Student: An exposed leucine sits on a helix of our target, a 16S rRNA (guanine966-N2)-methyltransferase from Halobacteroidaceae, and a nanobody is modelled around it.

The target sequence is MRIIAGKDKGRRLNRRDGQDVRPTSDRTKEALFNILGSEIVGVRFLDLFAGFGGIGLEALSRGAYETVFVDKSEENIKIVEENIEMLGYEDKSKVVTADVLESLGLLRGNFDLIFMDPPYKQEHLYQATLKEIEKYKLLHPTGIIIMEHHSEAELDLASEYDIIKERDYGNAALTLVKRSE

The starting nanobody is QVQLVESGGGSVQAGGSLRLSCAASGRTFDILAYAWFRQAPGKERENVAVIFVPGGRTYYAESVKGRFTISRDNAKNTVYLQMNSLKPEDTAVYYCAALSRGSGNPRPKRRTLYWGQGTQVTVSS

Folding the sequences together gives this model.
Amino acid sequence: MRIIAGKDKGRRLNRRDGQDVRPTSDRTKEALFNILGSEIVGVRFLDLFAGFGGIGLEALSRGAYETVFVDKSEENIKIVEENIEMLGYEDKSKVVTADVLESLGLLRGNFDLIFMDPPYKQEHLYQATLKEIEKYKLLHPTGIIIMEHHSEAELDLASEYDIIKERDYGNAALTLVKRSE
Amino acid sequence: QVQLVESGGGSVQAGGSLRLSCAASGRTFDILAYAWFRQAPGKERENVAVIFVPGGRTYYAESVKGRFTISRDNAKNTVYLQMNSLKPEDTAVYYCAALSRGSGNPRPKRRTLYWGQGTQVTVSS
């Protein structure tokens, strides 16, 4: 796993051994940030179910103002912290060790971009997380939520959100939504 | 690094009131927000109220808005949940939670969600 573009292009990220079962991860990451383009510059980014932080760190490399990483796994969070330190993003990063659904109400401010990649087998987490984001008004009115999911998943999106883009990349897919008017 | 102890639970008739307390100790200076959660038997834990330490802004779940009030006493490092007009569906174990910065350096500074042990509230009709 490496940073694809931006200030840290080509830098290799730390990860746990045996966590390489998602071979389309770099493809999906490149596709996402190609879709976002320059809109990443200066944004406050929320990386939910962060794993070892690949998406949130790519956002920082491409010019995000700040990334907040949330993951319940202490082991994952230690890797996120190592990667932040390696790339020198300590001043642009906040790291939360907590269950996503239990922590969203305690985050301060709102976000321009929110990314979520819950475990594919727990499809209920997509709708549950969307409900929590709306409940606590975490998304800026012009913000975008990005969901990475299994390409065969059928997501139940609340009426508060409109799909603005869908893309399939083999076993993985991206769905981008914004708040309905 | 943060310890939370709830008190004030008990049994009450529908329409009654209870006040829960949550005493915080340890690195309380680093606390960014307090929350009350509740968990009814067989259900997932849900957030019912939040108070942010800077500025004192609050949030309430729709099911308790207008009936519950979260407040904080800075001097005592204590958070309260005043629960009025209680209903049988408010029956649950109530948990205090706090999101706190980790101590010191290095950056980034980890935030950790700390939990109390819970206090039972039972509302009979």

How do they meet?

Tutor: That leucine is target Leu106, surrounded by binder Ala33, Ala35, Phe37, Phe52 and Leu99. The binder's CDR3 loop also pairs with a target strand at Val95 and Thr97 and reaches an acidic helix. Numbering runs sequentially along each chain, with no antibody scheme. All structures and outcomes here are predictions, with no measured affinities behind them. Each trial is compared with the parent sequence, the best design so far.

Student: What does F52I do? In CDR2, Phe52 rests against target Leu106, Leu107 and Arg108.

Tutor: It underperforms in silico. Ile52 reaches only Leu106, and binder Pro54 loses its backbone hydrogen bond to target Arg108, although binder Arg45 gains a salt bridge with target Glu102. The shorter, branched side chain probably cannot span the surface the ring covers.

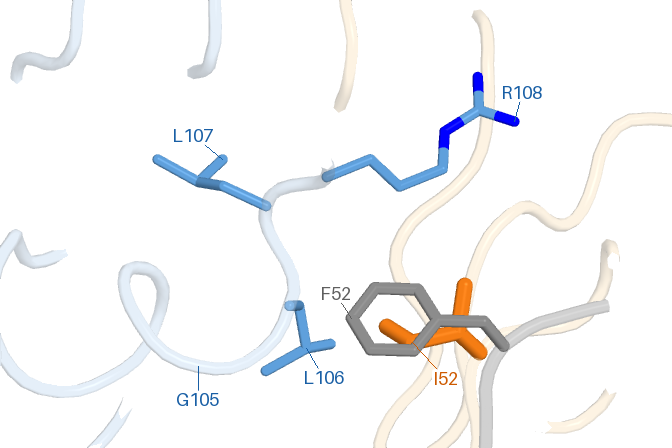
F52I, with the old side chain gray, the new one orange, and target Gly105, Leu106, Leu107 and Arg108 blue. These views use one predicted model apiece and draw its polar contacts as dashes; the discussion ignores those that don't recur across predictions.

Student: And A35P, P54V and L99I together? Ala35 and Leu99 touch target Leu106, while Pro54 makes that backbone bond.

Tutor: They are predicted to weaken binding greatly. No reliable bound arrangement emerges, so there are no new contacts to read. Proline might distort the binder's backbone beside Leu106, but no single change can be blamed.

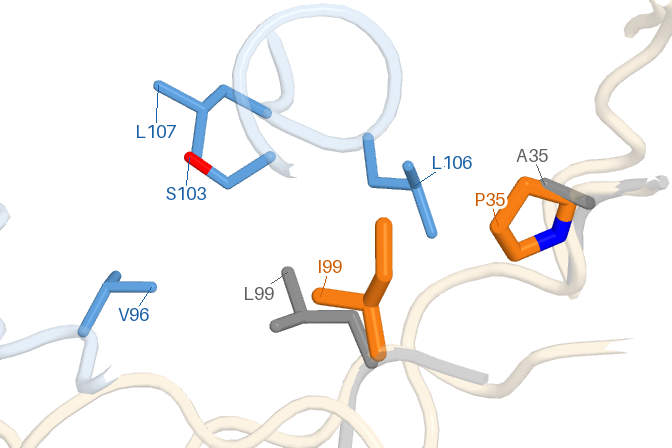
L99I and A35P laid onto the parent's pose, near target Val96, Ser103, Leu106 and Leu107.

Student: What about A33Q alone? That CDR1 alanine also touches target Leu106.

Tutor: It is expected to hurt badly, and the nanobody can no longer be placed with confidence. A longer, polar side chain probably fits poorly so close to the leucine.

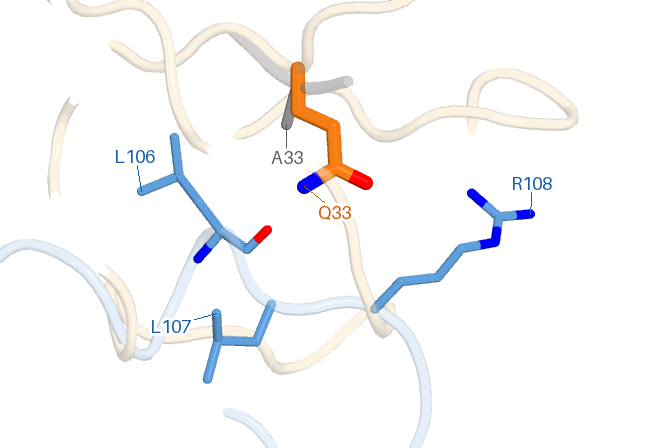
A33Q laid onto the parent's pose, beside target Leu106, Leu107 and Arg108.

Student: In CDR3, Arg107 lies against target Glu90. How does R107K fare?

Tutor: Predicted binding is about the same, so the parent sequence stays. Lysine also lies against Glu90, suggesting that either long, positive side chain serves.

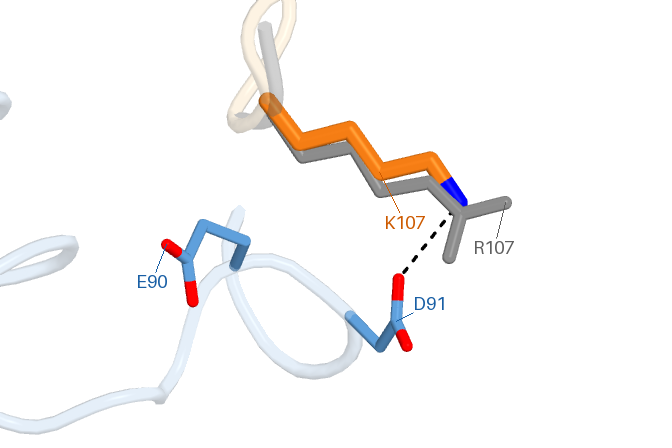
R107K beside target Glu90 and Asp91.

Student: What if the ring touching target Leu106, Leu107 and Arg108 gains a hydroxyl, through F52Y?

Tutor: That is predicted to weaken binding. Tyr52 hydrogen-bonds to the backbone of target Gly105 and keeps Leu106, but leaves Leu107 and Arg108. Binder Pro54 loses its bond to Arg108 too. The new bond apparently does not repay the lost hold on that loop.

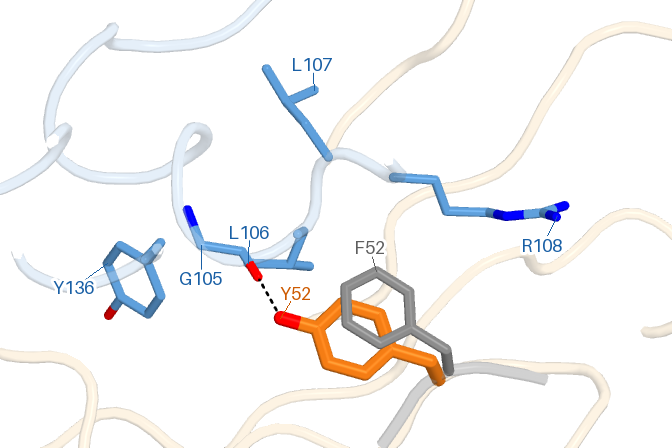
F52Y among target Gly105, Leu106, Leu107, Arg108 and Tyr136.

Student: Gly55 in CDR2 makes no lasting contact with the target. What happens with G55D?

Tutor: It outperforms the parent sequence in silico and is carried forward. Asp55 forms a salt bridge with target Arg108, and binder Arg45 forms one with target Glu102. The Pro54 backbone bond goes, as does Phe52's contact with target Leu107, but pairing opposite charges plausibly outweighs those losses.

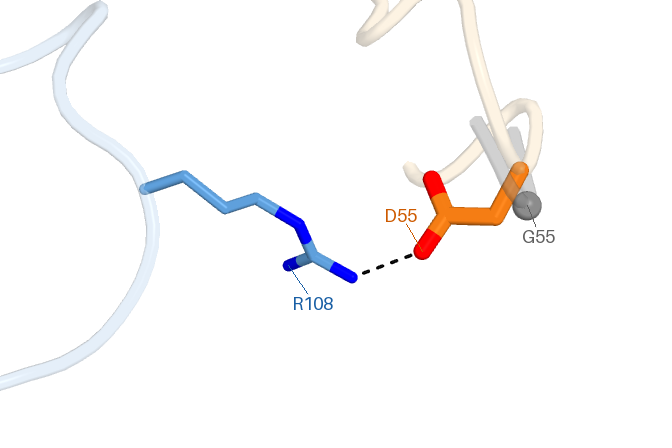
G55D beside target Arg108.

Student: Also in CDR2, Tyr59 leans on target Lys135 and Tyr136. What about Y59W?

Tutor: This change is expected to help, and it joins the parent sequence. Trp59 has the same partners, so the contacts alone don't explain the gain. Its broader ring may cover the lysine's hydrocarbon stretch and the tyrosine more fully.

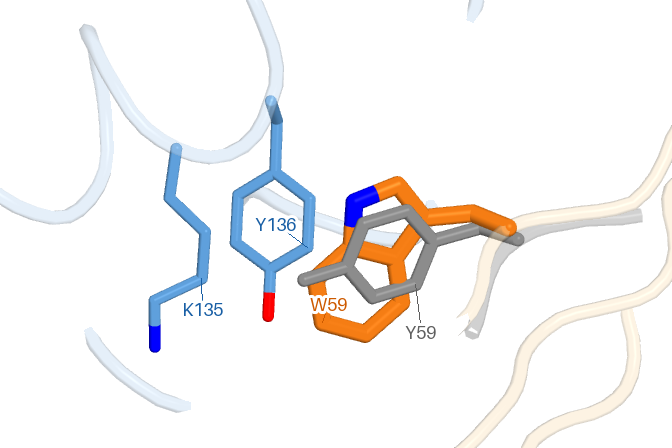
Y59W beside target Lys135 and Tyr136.

Student: Suppose D55N, R110G and L113Y come together. Asp55 pairs with target Arg108. Arg110 forms salt bridges with target Glu74 and Glu81 and touches Ile77 and Thr97, while Leu113 meets target Ala98 and Glu102.

Tutor: The variant underperforms by a wide margin in silico, with no dependable placement on the target. Removing charges that pair with separate parts of the site is a likely cause, though the bulkier tyrosine could contribute too.

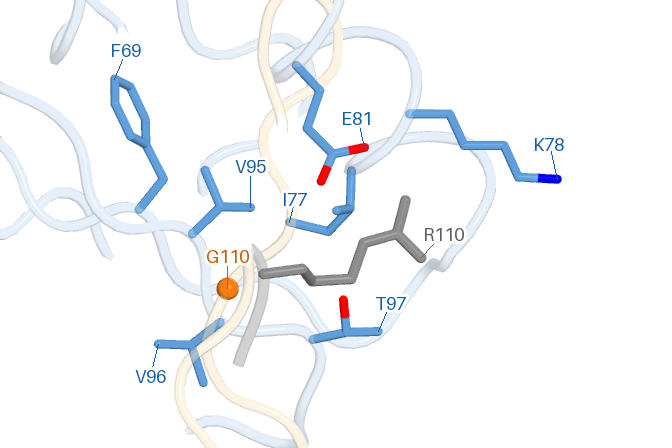
R110G laid onto the parent's pose, with target residues including Ile77, Glu81 and Thr97.

Student: And L99W, R110K and L113I? Leu99 touches target Leu106, and Arg110 and Leu113 have the contacts just described.

Tutor: Binding is predicted to weaken sharply, and again the complex is too uncertain to interpret. Tryptophan may crowd the space around Leu106, but this trial cannot separate the changes.

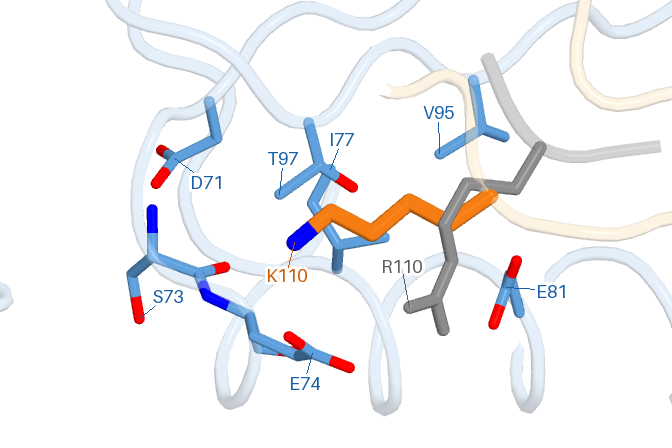
R110K laid onto the parent's pose, with target residues including Glu74, Ile77 and Glu81.

Student: Pro108 in CDR3 now sits against target Ile84 and Glu90. What does P108N do?

Tutor: It roughly matches the parent sequence in silico and is not kept. Asn108 finds no stable partner and binder Arg107 leaves target Glu90, while binder Lys109 gains a backbone hydrogen bond with target Val95. Those effects may cancel.

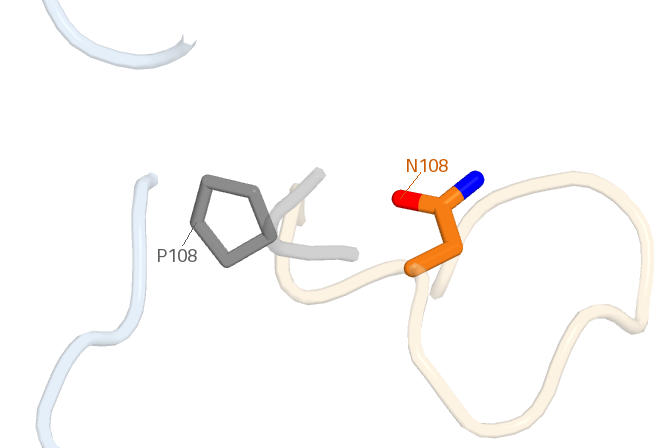
P108N, with the earlier binder laid onto the variant's pose.

Student: What about G102S, P108I and R111Y, all in CDR3? Gly102 has no consistent contact, and Pro108 touches target Ile84 and Glu90. Arg111 lies against target Lys94 and Val96, with its backbone bonded to Val95 and Thr97.

Tutor: Together they are predicted to strengthen binding, and all are carried forward. Ile108 touches target Glu81 as well as Ile84 and Glu90. Tyr111 keeps the backbone bonds and rests on Lys94 without bringing a positive charge next to it. Ser102 still lacks a steady partner.

Elsewhere, binder Asn105 hydrogen-bonds to target Glu85, binder Arg107 forms a salt bridge with Glu90, and binder Lys109 meets Lys94, though binder Leu113 leaves Ala98. Less repulsion and fuller packing are plausible reasons, but no change is isolated.

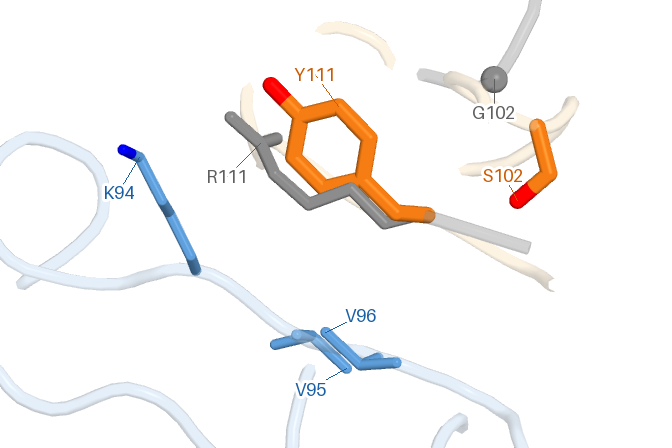
R111Y and G102S, shown with target Lys94, Val95 and Val96.

Student: Back in CDR1, Ala35 touches target Leu106. How does A35W fare?

Tutor: It is expected to hurt severely. Trp35 still touches Leu106, but binder Ala33, Phe37 and Phe52 all lose it. The large ring probably props the leucine out of its pocket, and added contacts from binder Arg110 and Leu113 don't compensate.

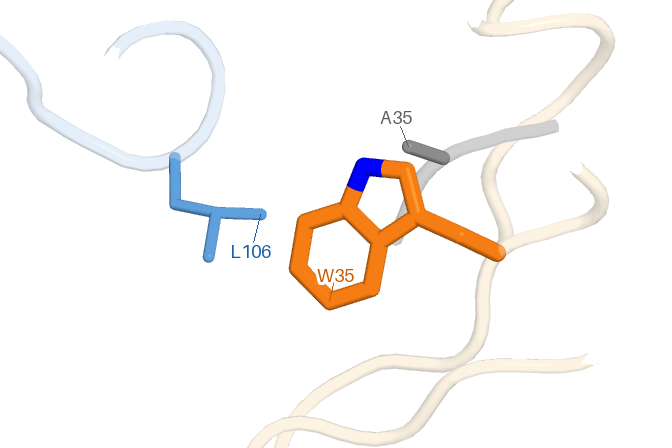
A35W beside target Leu106.

Student: And R110K by itself? Arg110 pairs with target Glu74 and Glu81, touches Ile77 and now hydrogen-bonds to Thr97.

Tutor: Predicted binding hardly moves, and arginine stays. Lysine keeps both salt bridges but gives up Ile77 and Thr97, and binder Thr112 also loses Thr97. The charge seems to be what counts. This suggests that the earlier combination suffers more from L99W or L113I, although its parent sequence differs.

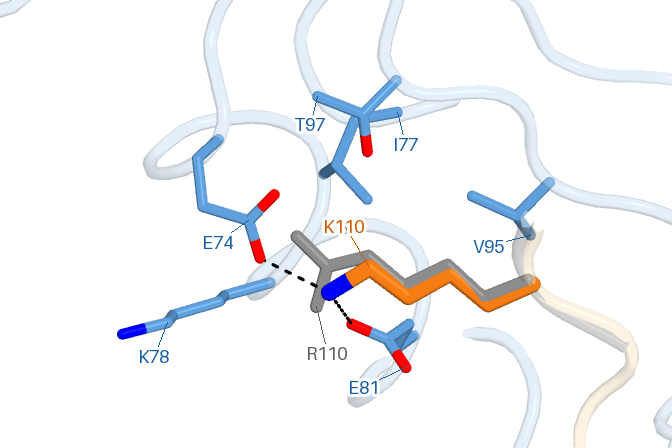
R110K among target residues including Glu74, Ile77, Glu81 and Thr97.

Student: Binder Asn105 hydrogen-bonds to target Glu85. What does N105W bring?

Tutor: It is expected neither to help nor to hurt, and is set aside. Trp105 hydrogen-bonds to target Glu81 and lies across Glu81, Glu82 and Glu85, while binder Thr112 loses target Thr97. Covering charged residues with a large ring may earn little, since they interact well with water.

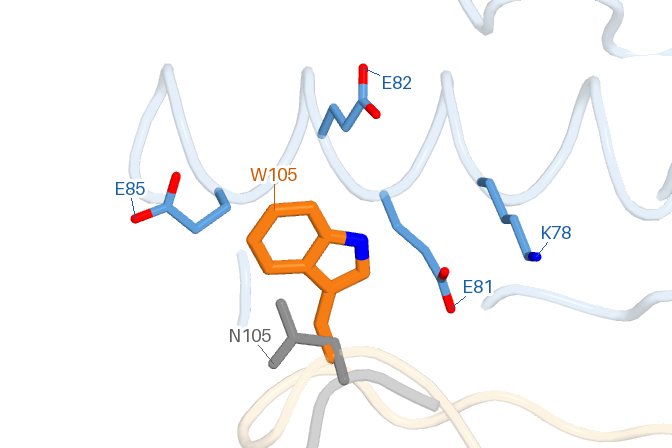
N105W beside target Lys78, Glu81, Glu82 and Glu85.

Student: What about I108V? Binder Ile108 touches target Glu81, Ile84 and Glu90.

Tutor: The two come out about level in silico, so isoleucine remains. Valine keeps Glu81 and Ile84 and trades Glu90 for target Val95. The position appears tolerant of a smaller side chain.

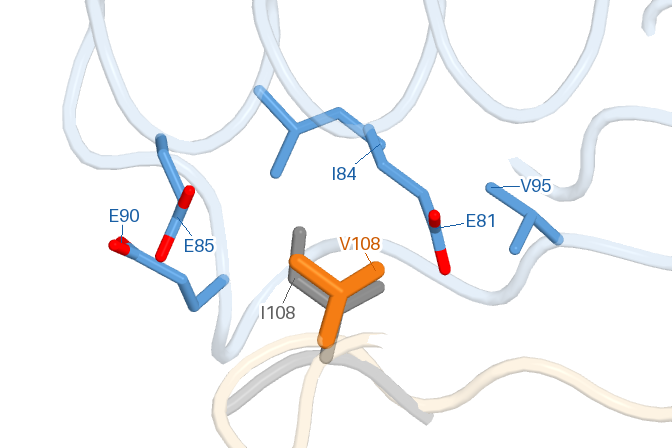
I108V among target Glu81, Ile84, Glu85, Glu90 and Val95.

Student: And F52Y on the current parent sequence, where Phe52 touches target Leu106, Leu107 and Arg108?

Tutor: Here it is predicted to leave binding essentially unchanged, and it is not adopted. Tyr52 again bonds to the backbone of target Gly105 and loses Leu107, but now keeps Arg108 as well as Leu106. Binder Asp55 may hold Arg108 in place, which would explain why the earlier penalty disappears, though other positions have changed too.

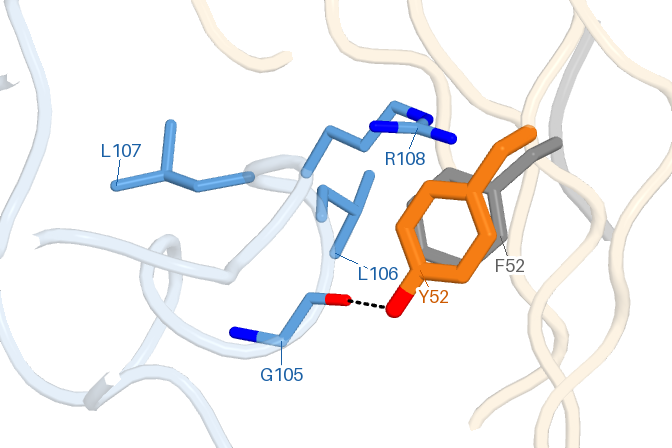
F52Y beside target Gly105, Leu106, Leu107 and Arg108.

Student: Which design is best overall?

Tutor: The one carrying G55D, Y59W, G102S, P108I and R111Y. It far outperforms the starting nanobody in silico, and its interface is modelled with confidence.

Its sequence is QVQLVESGGGSVQAGGSLRLSCAASGRTFDILAYAWFRQAPGKERENVAVIFVPDGRTWYAESVKGRFTISRDNAKNTVYLQMNSLKPEDTAVYYCAALSRSSGNPRIKRYTLYWGQGTQVTVSS

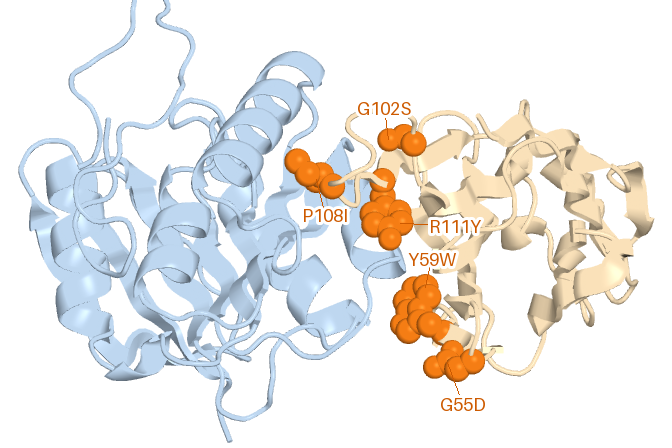
The whole final complex, with the target pale blue, the binder pale orange and the side chains that differ from the start as orange spheres.

Student: So what does this target want from a binder?

Tutor: The predictions favor a snug, nonpolar pocket for target Leu106, with small alanines at binder positions 33 and 35, supported by Phe37, Leu99 and an aromatic ring at 52. Beside it, they favor an acidic residue at 55 facing target Arg108, and a broad ring at 59 over target Lys135 and Tyr136.

In CDR3, they favor backbone pairing with target Val95 and Thr97, and positive side chains at 107, facing target Glu90, and at 110, facing target Glu74 and Glu81. A branched, nonpolar residue at 108 and an uncharged ring at 111, beside target Lys94, belong to a favorable combination, though their separate worth is unknown.

The predictions argue against enlarging positions 33 or 35, removing the ring at 52 and, less certainly, stripping the charges from 55 and 110. Extra contacts alone do not ensure stronger predicted binding, especially when they cost the fit around target Leu106.